The target was the gliding motility lipoprotein GldD from Bacteroidota.

Target sequence: MRAFWLSLSLLALLSACGEPYEPYPRPYGFHRIELPQSRSYARFETESCPFSFEYPDYGHLSRANADSCWADLAFPRYDLKWHITYRSQSQSGKTRSMHYEEYRRLIYKHSKKATQIKESPLSVSAGTGTLFEIYGNVGTPAQVFLADSSGEHVFMMSCYLQTALKNDSLQPVIQYMKEEMNHMLETFRWE

Starting binder: SLDKDDLEEIKDRLYQLKDENDDSDDDDDDDDIADKLPILIQMLMSSVLSEKQFDKWLSYDIDDSDDLSKLIDDIIEAADEAIDEL

Computed backbone of the complex, before any changes:
Amino acid sequence: MRAFWLSLSLLALLSACGEPYEPYPRPYGFHRIELPQSRSYARFETESCPFSFEYPDYGHLSRANADSCWADLAFPRYDLKWHITYRSQSQSGKTRSMHYEEYRRLIYKHSKKATQIKESPLSVSAGTGTLFEIYGNVGTPAQVFLADSSGEHVFMMSCYLQTALKNDSLQPVIQYMKEEMNHMLETFRWE
Amino acid sequence: SLDKDDLEEIKDRLYQLKDENDDSDDDDDDDDIADKLPILIQMLMSSVLSEKQFDKWLSYDIDDSDDLSKLIDDIIEAADEAIDEL
Repeated sequence: MRAFWLSLSLLALLSACGEPYEPYPRPYGFHRIELPQSRSYARFETESCPFSFEYPDYGHLSRANADSCWADLAFPRYDLKWHITYRSQSQSGKTRSMHYEEYRRLIYKHSKKATQIKESPLSVSAGTGTLFEIYGNVGTPAQVFLADSSGEHVFMMSCYLQTALKNDSLQPVIQYMKEEMNHMLETFRWE
Repeated sequence: SLDKDDLEEIKDRLYQLKDENDDSDDDDDDDDIADKLPILIQMLMSSVLSEKQFDKWLSYDIDDSDDLSKLIDDIIEAADEAIDEL
């Protein structure tokens, strides 16, 4: 009976690390961050968003309003999120170029600690845009602007770190997430 | 377009960022707040912010905690005005 109760106490202690209030994780050093050994995907697809794409299936979709087309995809494993916004020209009254300029001005204003901002043109089956890679001690190392050929539909996504620390130990995670963003772009469709 | 539920969520996030800025030690938390703020502004950039308001927003010094608090207040006011127009 004593060994049975001691075993139950050990199991109860392990169960006390309950998932509903798990501590806010901080990134550890490089050797503690585990990247996936195999990659599998879910599809972002909602009734209110006129687009779909694939994302890593361990991501958690969060939407405050199912009728609106903005969302967070949380990746708690890496303390990282994809923030998604959408605009249409018919709703905003703004052209593709106006949306692009506003987004670009935001990026440059809020990336002052960047050592470099690299803009790469995007050309995918869904349309054209820009990949922004922000280097240095920054919280948003990658951002995407994508529009269809007419400019009616604009997709924007920011990859951002939740942690207060932005150090060299995160570079493998950032590089991995850029790979997953490339997969998202290759599977992106307007619906 | 943003409805009332969207604007209330944006406001809730803005109040959280303001509390973090008001409670922070100087350097580290201000950088994190400034990194998160443009996401919320991006959401409001449709019919809520005028081009003049956006230009004013870009004039703030986001490294200055007092300017950052004023910027957050201006954005909350814009969201409140949008809610009132609904």

Every structure and outcome below is a computed prediction, not a laboratory measurement.

Step 1 was Asp5→Ala + Ile62→Trp, in summary a predicted improvement. Asp5, in the binder's first helix, had only grazed the target's Asn65, and alanine made no lasting contact. In a binder loop, Trp62 still lay against the target's Lys109 and His110 but lost isoleucine's contact with Lys112. A broad ring may suit that surface, though the contacts did not explain the gain. This became the current lead.

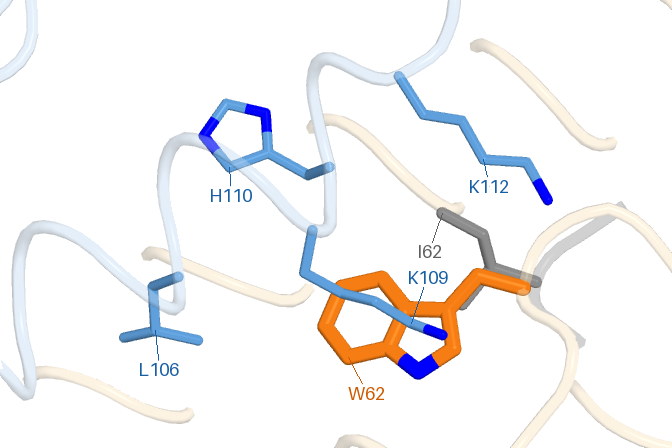
Ile62→Trp beside the target's Lys109, His110 and Lys112, with the old side chain gray, the new one orange and target residues blue. Only one of the repeated predictions is pictured each time, with dashes for its possible hydrogen bonds; the text follows the consensus of the predictions, so the two can differ.

Step 2 entered Asp6→His + Met43→Gln, and predicted binding deteriorated relative to the current lead. His6 stayed against the target's Trp70 but lost aspartate's hydrogen bonds to it and to Ser68. In the binder's second helix, Gln43 kept the target's His83 and let go of Trp70. A polar amide may be a poorer neighbor for that ring than methionine, although either mutation could have been responsible. Both were dropped.

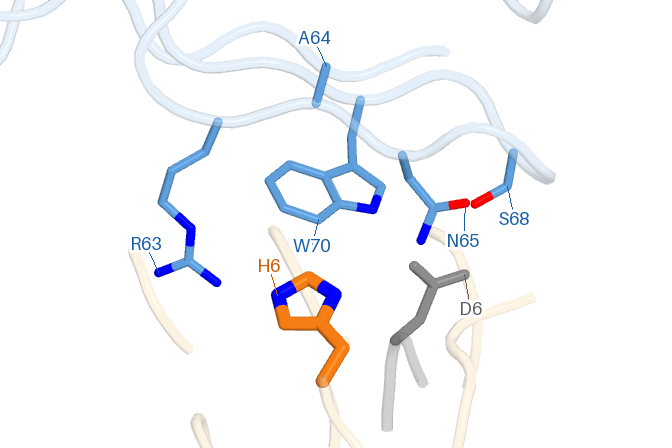
Asp6→His near the target's Asn65, Ser68 and Trp70.

Step 3, Gln42→Met + Met43→Val, put simply, made the binder stick more tightly in the prediction. Met42 kept glutamine's contact with the target's Tyr103 and added Met156. Val43 gave up the target's His83 but held Trp70, which the binder's Ile10 now also reached. Closer nonpolar contact plausibly helped, and the pair was carried into the current lead.

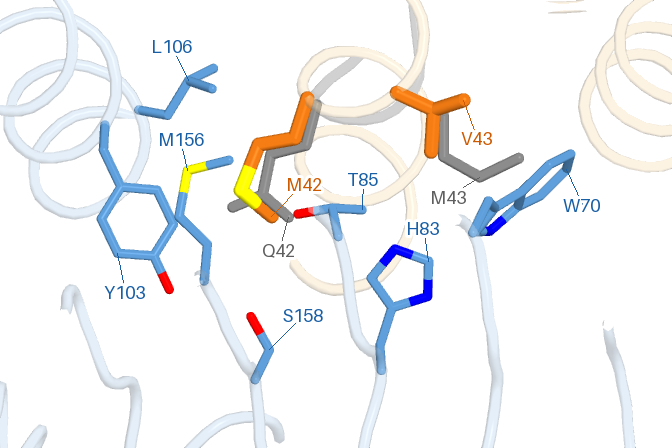
Gln42→Met + Met43→Val among the target's Trp70, His83, Tyr103 and Met156.

Step 4, Glu9→Lys + Asp32→Val, amounted to a large predicted setback. The binder's Glu9 had formed a salt bridge with the target's Arg63, and Asp32 another with the target's Lys166. Both vanished. Lys9 instead hydrogen-bonded to the target's Ser62 and lay against Ala64 and Trp70, while Val32 met the target's Ala164. Removing two acids near basic residues, and reversing one charge, probably outweighed those contacts. The current lead stayed.

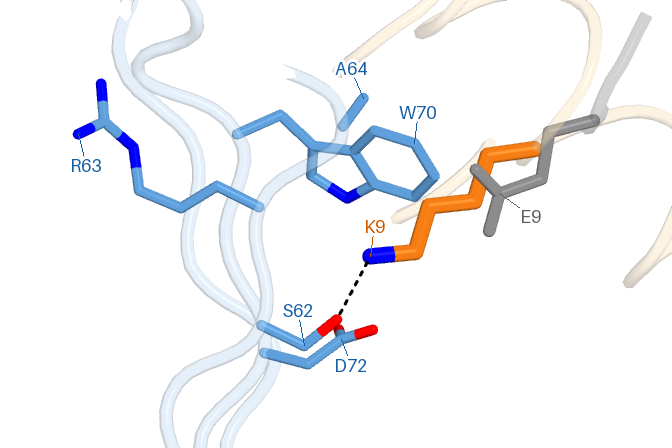
Glu9→Lys near the target's Ser62, Arg63, Ala64 and Trp70.

With step 5, Arg13→Gln + Met45→Ala, computed binding fell below the current lead's. The binder's Gln13 lost arginine's salt bridge to the target's Asp72 and only brushed Trp70. Met45 had rested on the target's Arg87 and Glu102, with a backbone hydrogen bond to Arg87, whereas alanine hardly reached that arginine. Shortening this side chain may have left their surface uncovered. Neither mutation was kept.

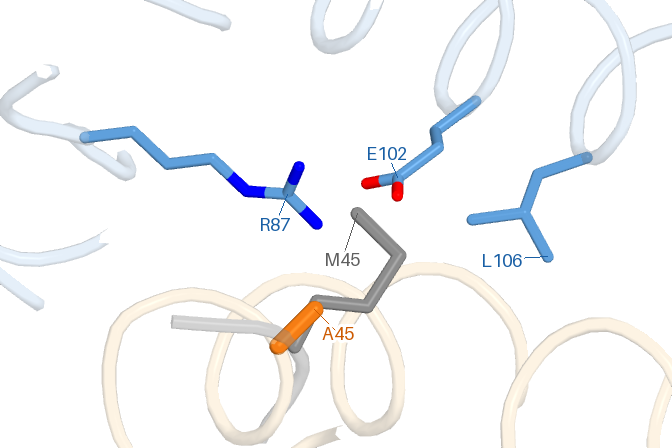
Met45→Ala beside the target's Arg87, Glu102 and Leu106.

In plain terms, step 6, Asp31→Asn + Asp63→Leu, was predicted to make the binder hold far less tightly. The two aspartates had paired with the target's Lys113 and Lys112, respectively, and neither replacement kept a lasting contact. The binder shifted, and its Asp3 and Asp6 lost hydrogen bonds to the target's Asn65. Some negative charge facing this lysine pair may help fix the orientation. The mutations were discarded.

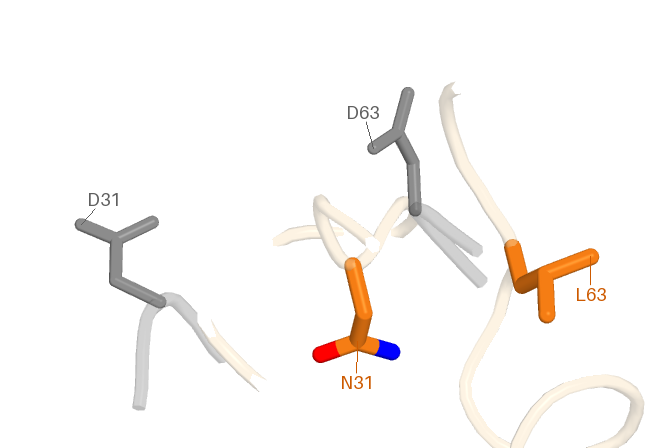
Asp31→Asn + Asp63→Leu, with the old binder overlaid on the new pose and no target residue near enough to draw.

The summary for step 7, Ile10→Trp + Ala34→Tyr, was a large setback in predicted binding. The binder's Trp10 touched the target's Trp70 as isoleucine had, and Tyr34 reached the target's His110, where alanine had made no stable contact. Elsewhere, the binder's Asp3, Asp6 and Met45 each lost an interaction. One or both large rings may have disturbed the fit, and the current lead was retained.

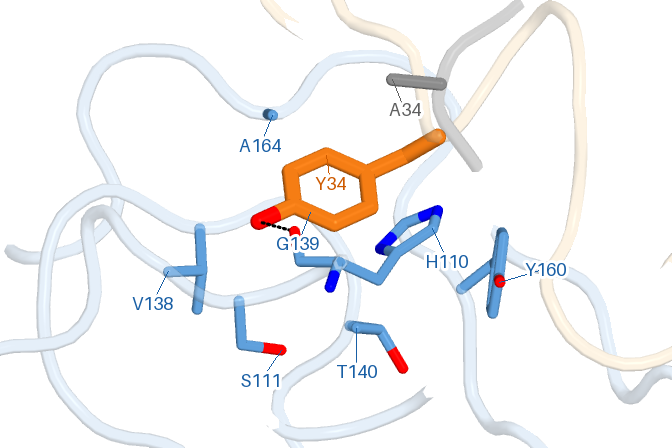
Ala34→Tyr near the target's His110, Gly139 and Thr140, with the old binder overlaid on the new pose.

Step 8 entered Pro38→Gln + Ile39→Leu, and modelled binding improved. The binder's Gln38 kept proline's contact with the target's Leu106 and added hydrogen bonds to that residue's backbone and to Gln143. Leu39 still met the target's His83 and Tyr160, now with a backbone hydrogen bond to His83. The binder's Met42 also spread onto the target's His83, Met157 and Ser158. Replacing a proline within the second helix may have let it settle more closely, though neither mutation was tested alone. This became the current lead.

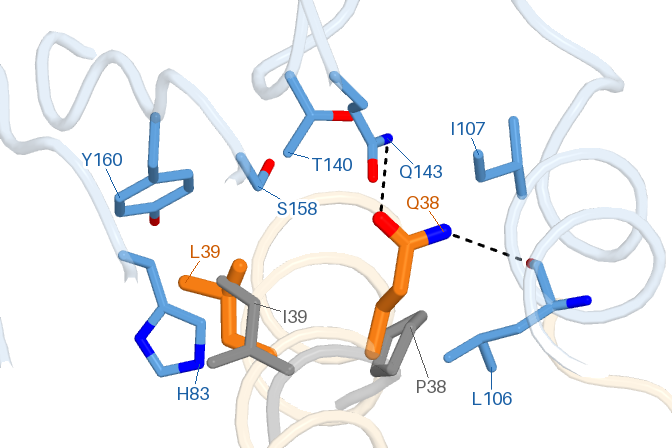
Pro38→Gln + Ile39→Leu among the target's His83, Leu106, Gln143 and Tyr160.

Put simply, step 9, Phe54→Tyr + Asp55→Asn, left the predicted grip much as before. In the binder's third helix, Tyr54 remained against the target's Glu102 and Arg105 and hydrogen-bonded to the backbones of Glu102 and Leu106. Asn55 traded a salt bridge with the target's Arg105 for a hydrogen bond. These close substitutes apparently did similar work and were not adopted.

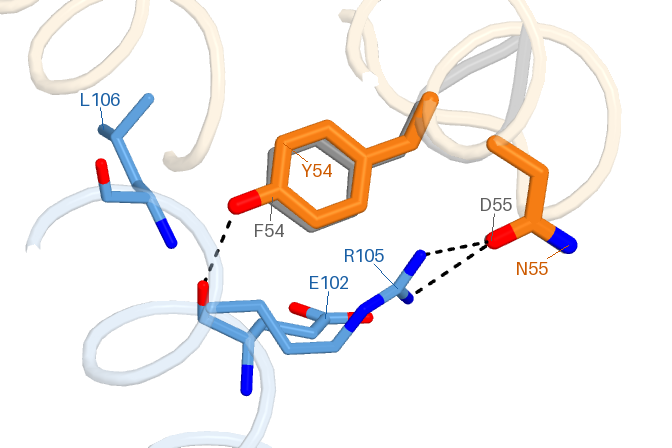
Phe54→Tyr + Asp55→Asn against the target's Glu102, Arg105 and Leu106.

Step 10, Arg13→Lys + Asp35→Gly, came out as a neutral change in the prediction. The binder's Lys13 kept the target's Trp70 but lost the bridge to Asp72, while no longer sitting close to the like-charged Lys81. Asp35 had touched the target's His110 and hydrogen-bonded to the Gly139 backbone; glycine bonded to His110 through its own backbone. Losses and gains may have balanced. The current lead stood.

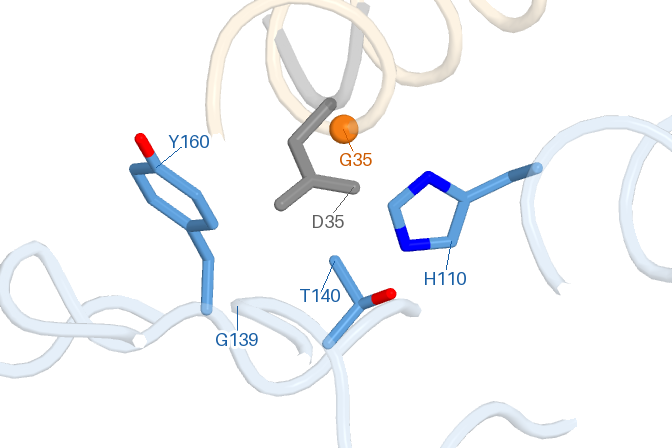
Asp35→Gly near the target's His110, Gly139 and Thr140.

Under step 11, Asp31→Ser + Asp35→Leu, computed binding persisted essentially unchanged. The binder's Ser31 lost the salt bridge to the target's Lys113. Leu35 exchanged a hydrogen bond for wider contact across the target's His110, Gly139, Thr140 and Tyr160. Unless leucine compensated, the Lys113 bridge was dispensable, which cast suspicion on Asp63→Leu in step 6. Neither mutation went forward.

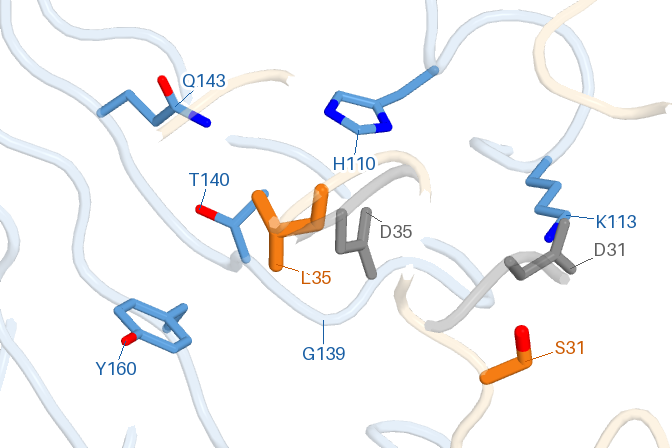
Asp31→Ser + Asp35→Leu by the target's His110, Lys113, Gly139 and Tyr160.

Simply stated, step 12, Glu9→Asp + Met42→Gln, was expected to leave the binder holding about as tightly. The shorter Asp9 scarcely reached the target's Ala64 and Trp70, against which glutamate had rested. Gln42 kept the target's His83, Tyr103 and Met156 and hydrogen-bonded to Thr85, Ser158 and the Met156 backbone. This partly polar site seemed to accept either side chain, so methionine could not be credited for step 3. The current lead was kept.

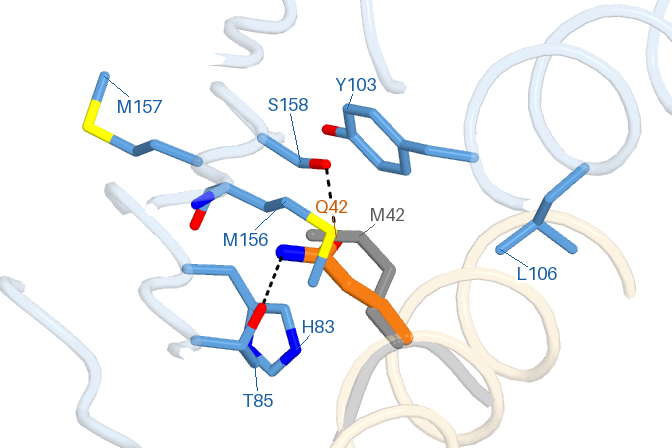
Met42→Gln among the target's His83, Thr85, Tyr103, Met156 and Ser158.

Step 13, Asp35→Thr + Gln38→Met, was in summary predicted to be neutral. The binder's Thr35 hydrogen-bonded to the target's His110 in place of Gly139 and touched Tyr160. Met38 gave up glutamine's hydrogen bonds but lay against the target's Leu106, His110 and Thr140. Those bonds therefore looked replaceable by nonpolar contact. The pair was set aside.

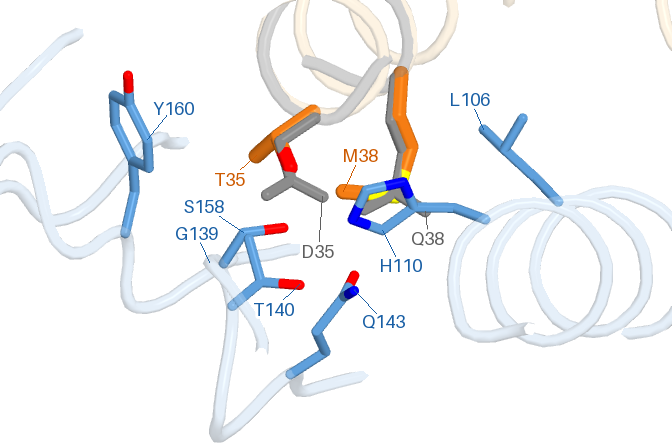
Asp35→Thr + Gln38→Met near the target's Leu106, His110, Thr140 and Gln143.

Step 14 entered Arg13→Val + Asp35→Gln, and predicted binding held level with the current lead. The binder's Gln35 reproduced aspartate's contacts with the target's His110 and Gly139. Val13 lost the target's Trp70 and Asp72 altogether. That tolerance suggested that Met45→Ala had been the costlier mutation in step 5. Nothing was carried forward.

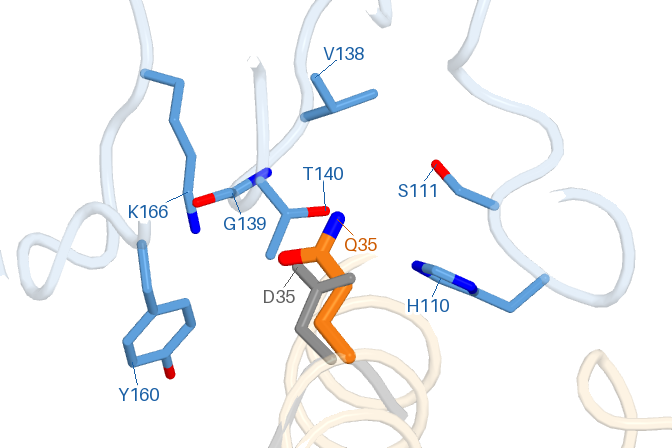
Asp35→Gln beside the target's His110, Gly139 and Thr140.

Put plainly, step 15, Ala5→His + Asp6→Asn, left the modelled hold about the same. The binder's His5 found no lasting partner. Asn6 stayed against the target's Trp70 without aspartate's hydrogen bonds to Asn65 and Ser68, while the binder's Glu9 regained its bridge to the target's Arg63. Lost hydrogen bonds at position 6 thus seemed insufficient to explain step 2. The current lead remained.

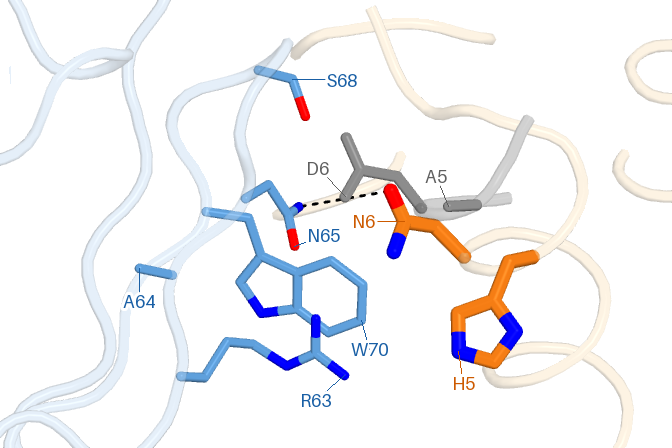
Ala5→His + Asp6→Asn near the target's Asn65, Ser68 and Trp70.

The summary for step 16, Asp6→Asn + Ile41→Val, was a predicted neutral change. This time the binder's Asn6 kept the hydrogen bonds to the target's Asn65 and Ser68 and added one to Arg63. Val41 met the target's Leu106 as isoleucine had. Neither the charge nor the extra carbon appeared necessary, and the current lead was unchanged.

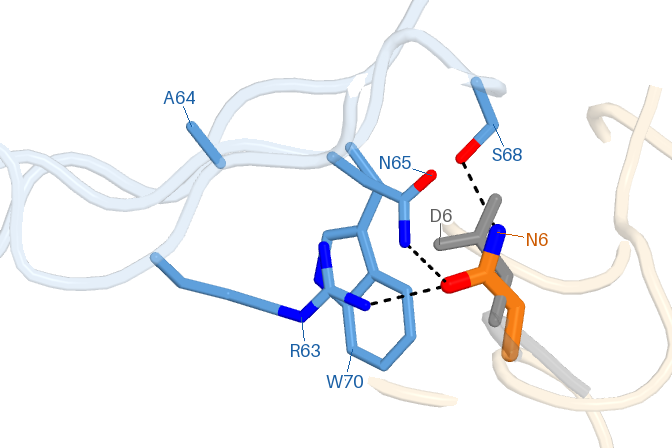
Asp6→Asn by the target's Arg63, Asn65, Ser68 and Trp70.

With step 17, Leu49→Lys + Phe54→Asn, computed binding deteriorated sharply. Binder loop position 49 only skimmed the target's Lys94 before and after. Phe54 had covered the target's Glu102, Arg105 and Leu106, whereas asparagine merely grazed Lys94 and Glu102. The binder's Met42 also lost the target's His83, Met156 and Met157. Since tyrosine had been tolerated at 54, losing the ring was the likelier cause, though Lys49 may have contributed. Both were rejected.

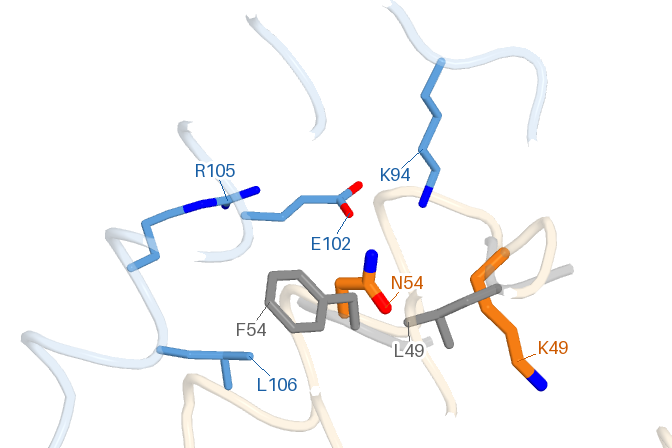
Leu49→Lys + Phe54→Asn near the target's Lys94, Glu102, Arg105 and Leu106.

Put simply, step 18, Ala5→Gln + Ala34→Asn, was predicted to leave the binder sticking much as before. The binder's Gln5 made no stable contact, and Asn34 only brushed the target's His110, which alanine had not reliably reached. Both positions seemed peripheral enough to accept an amide. The current lead was retained.

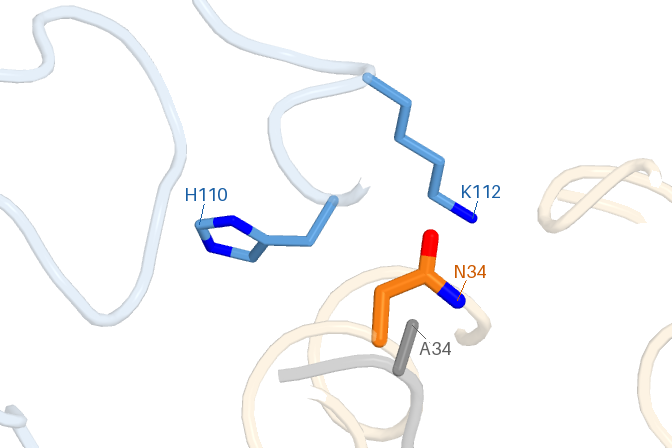
Ala34→Asn beside the target's His110 and Lys112.

The best design came from step 8 and carried Asp5→Ala + Pro38→Gln + Ile39→Leu + Gln42→Met + Met43→Val + Ile62→Trp. It was predicted to bind far better than the start, with a confidently modelled interface.

Final binder: SLDKADLEEIKDRLYQLKDENDDSDDDDDDDDIADKLQLLIMVLMSSVLSEKQFDKWLSYDWDDSDDLSKLIDDIIEAADEAIDEL

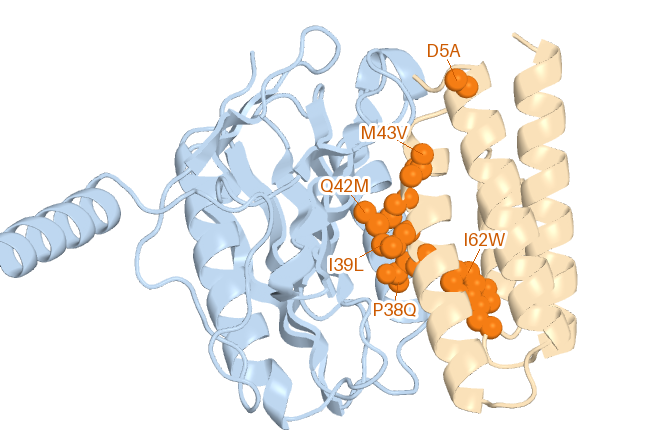
The whole final complex, with the target pale blue, the binder pale orange and side chains that differ from the start as orange spheres.

The predictions favored a binder whose second helix carried the center of the interface. That meant glutamine or methionine at 38 against the target's Leu106, leucine at 39 against His83 and Tyr160, methionine or glutamine at 42 near Tyr103 and Met156, a nonpolar residue at 43 against Trp70, and a long side chain at 45 over Arg87 and Glu102. Beyond that helix, they favored an aromatic ring at binder position 54 against the target's Glu102 and Arg105, and tryptophan at 62 near Lys109. Acids at binder positions 9, 32 and 63 looked worth keeping, while 5, 13 and 35 accepted varied side chains.

The predictions disfavored shrinking binder positions 45 or 54, placing large rings at 10 and 34, combining His6 with Gln43, and replacing acids near the target's basic residues with lysine or nonpolar side chains at 9, 32 and 63. Because mutations came in pairs, each single-position preference remained an inference.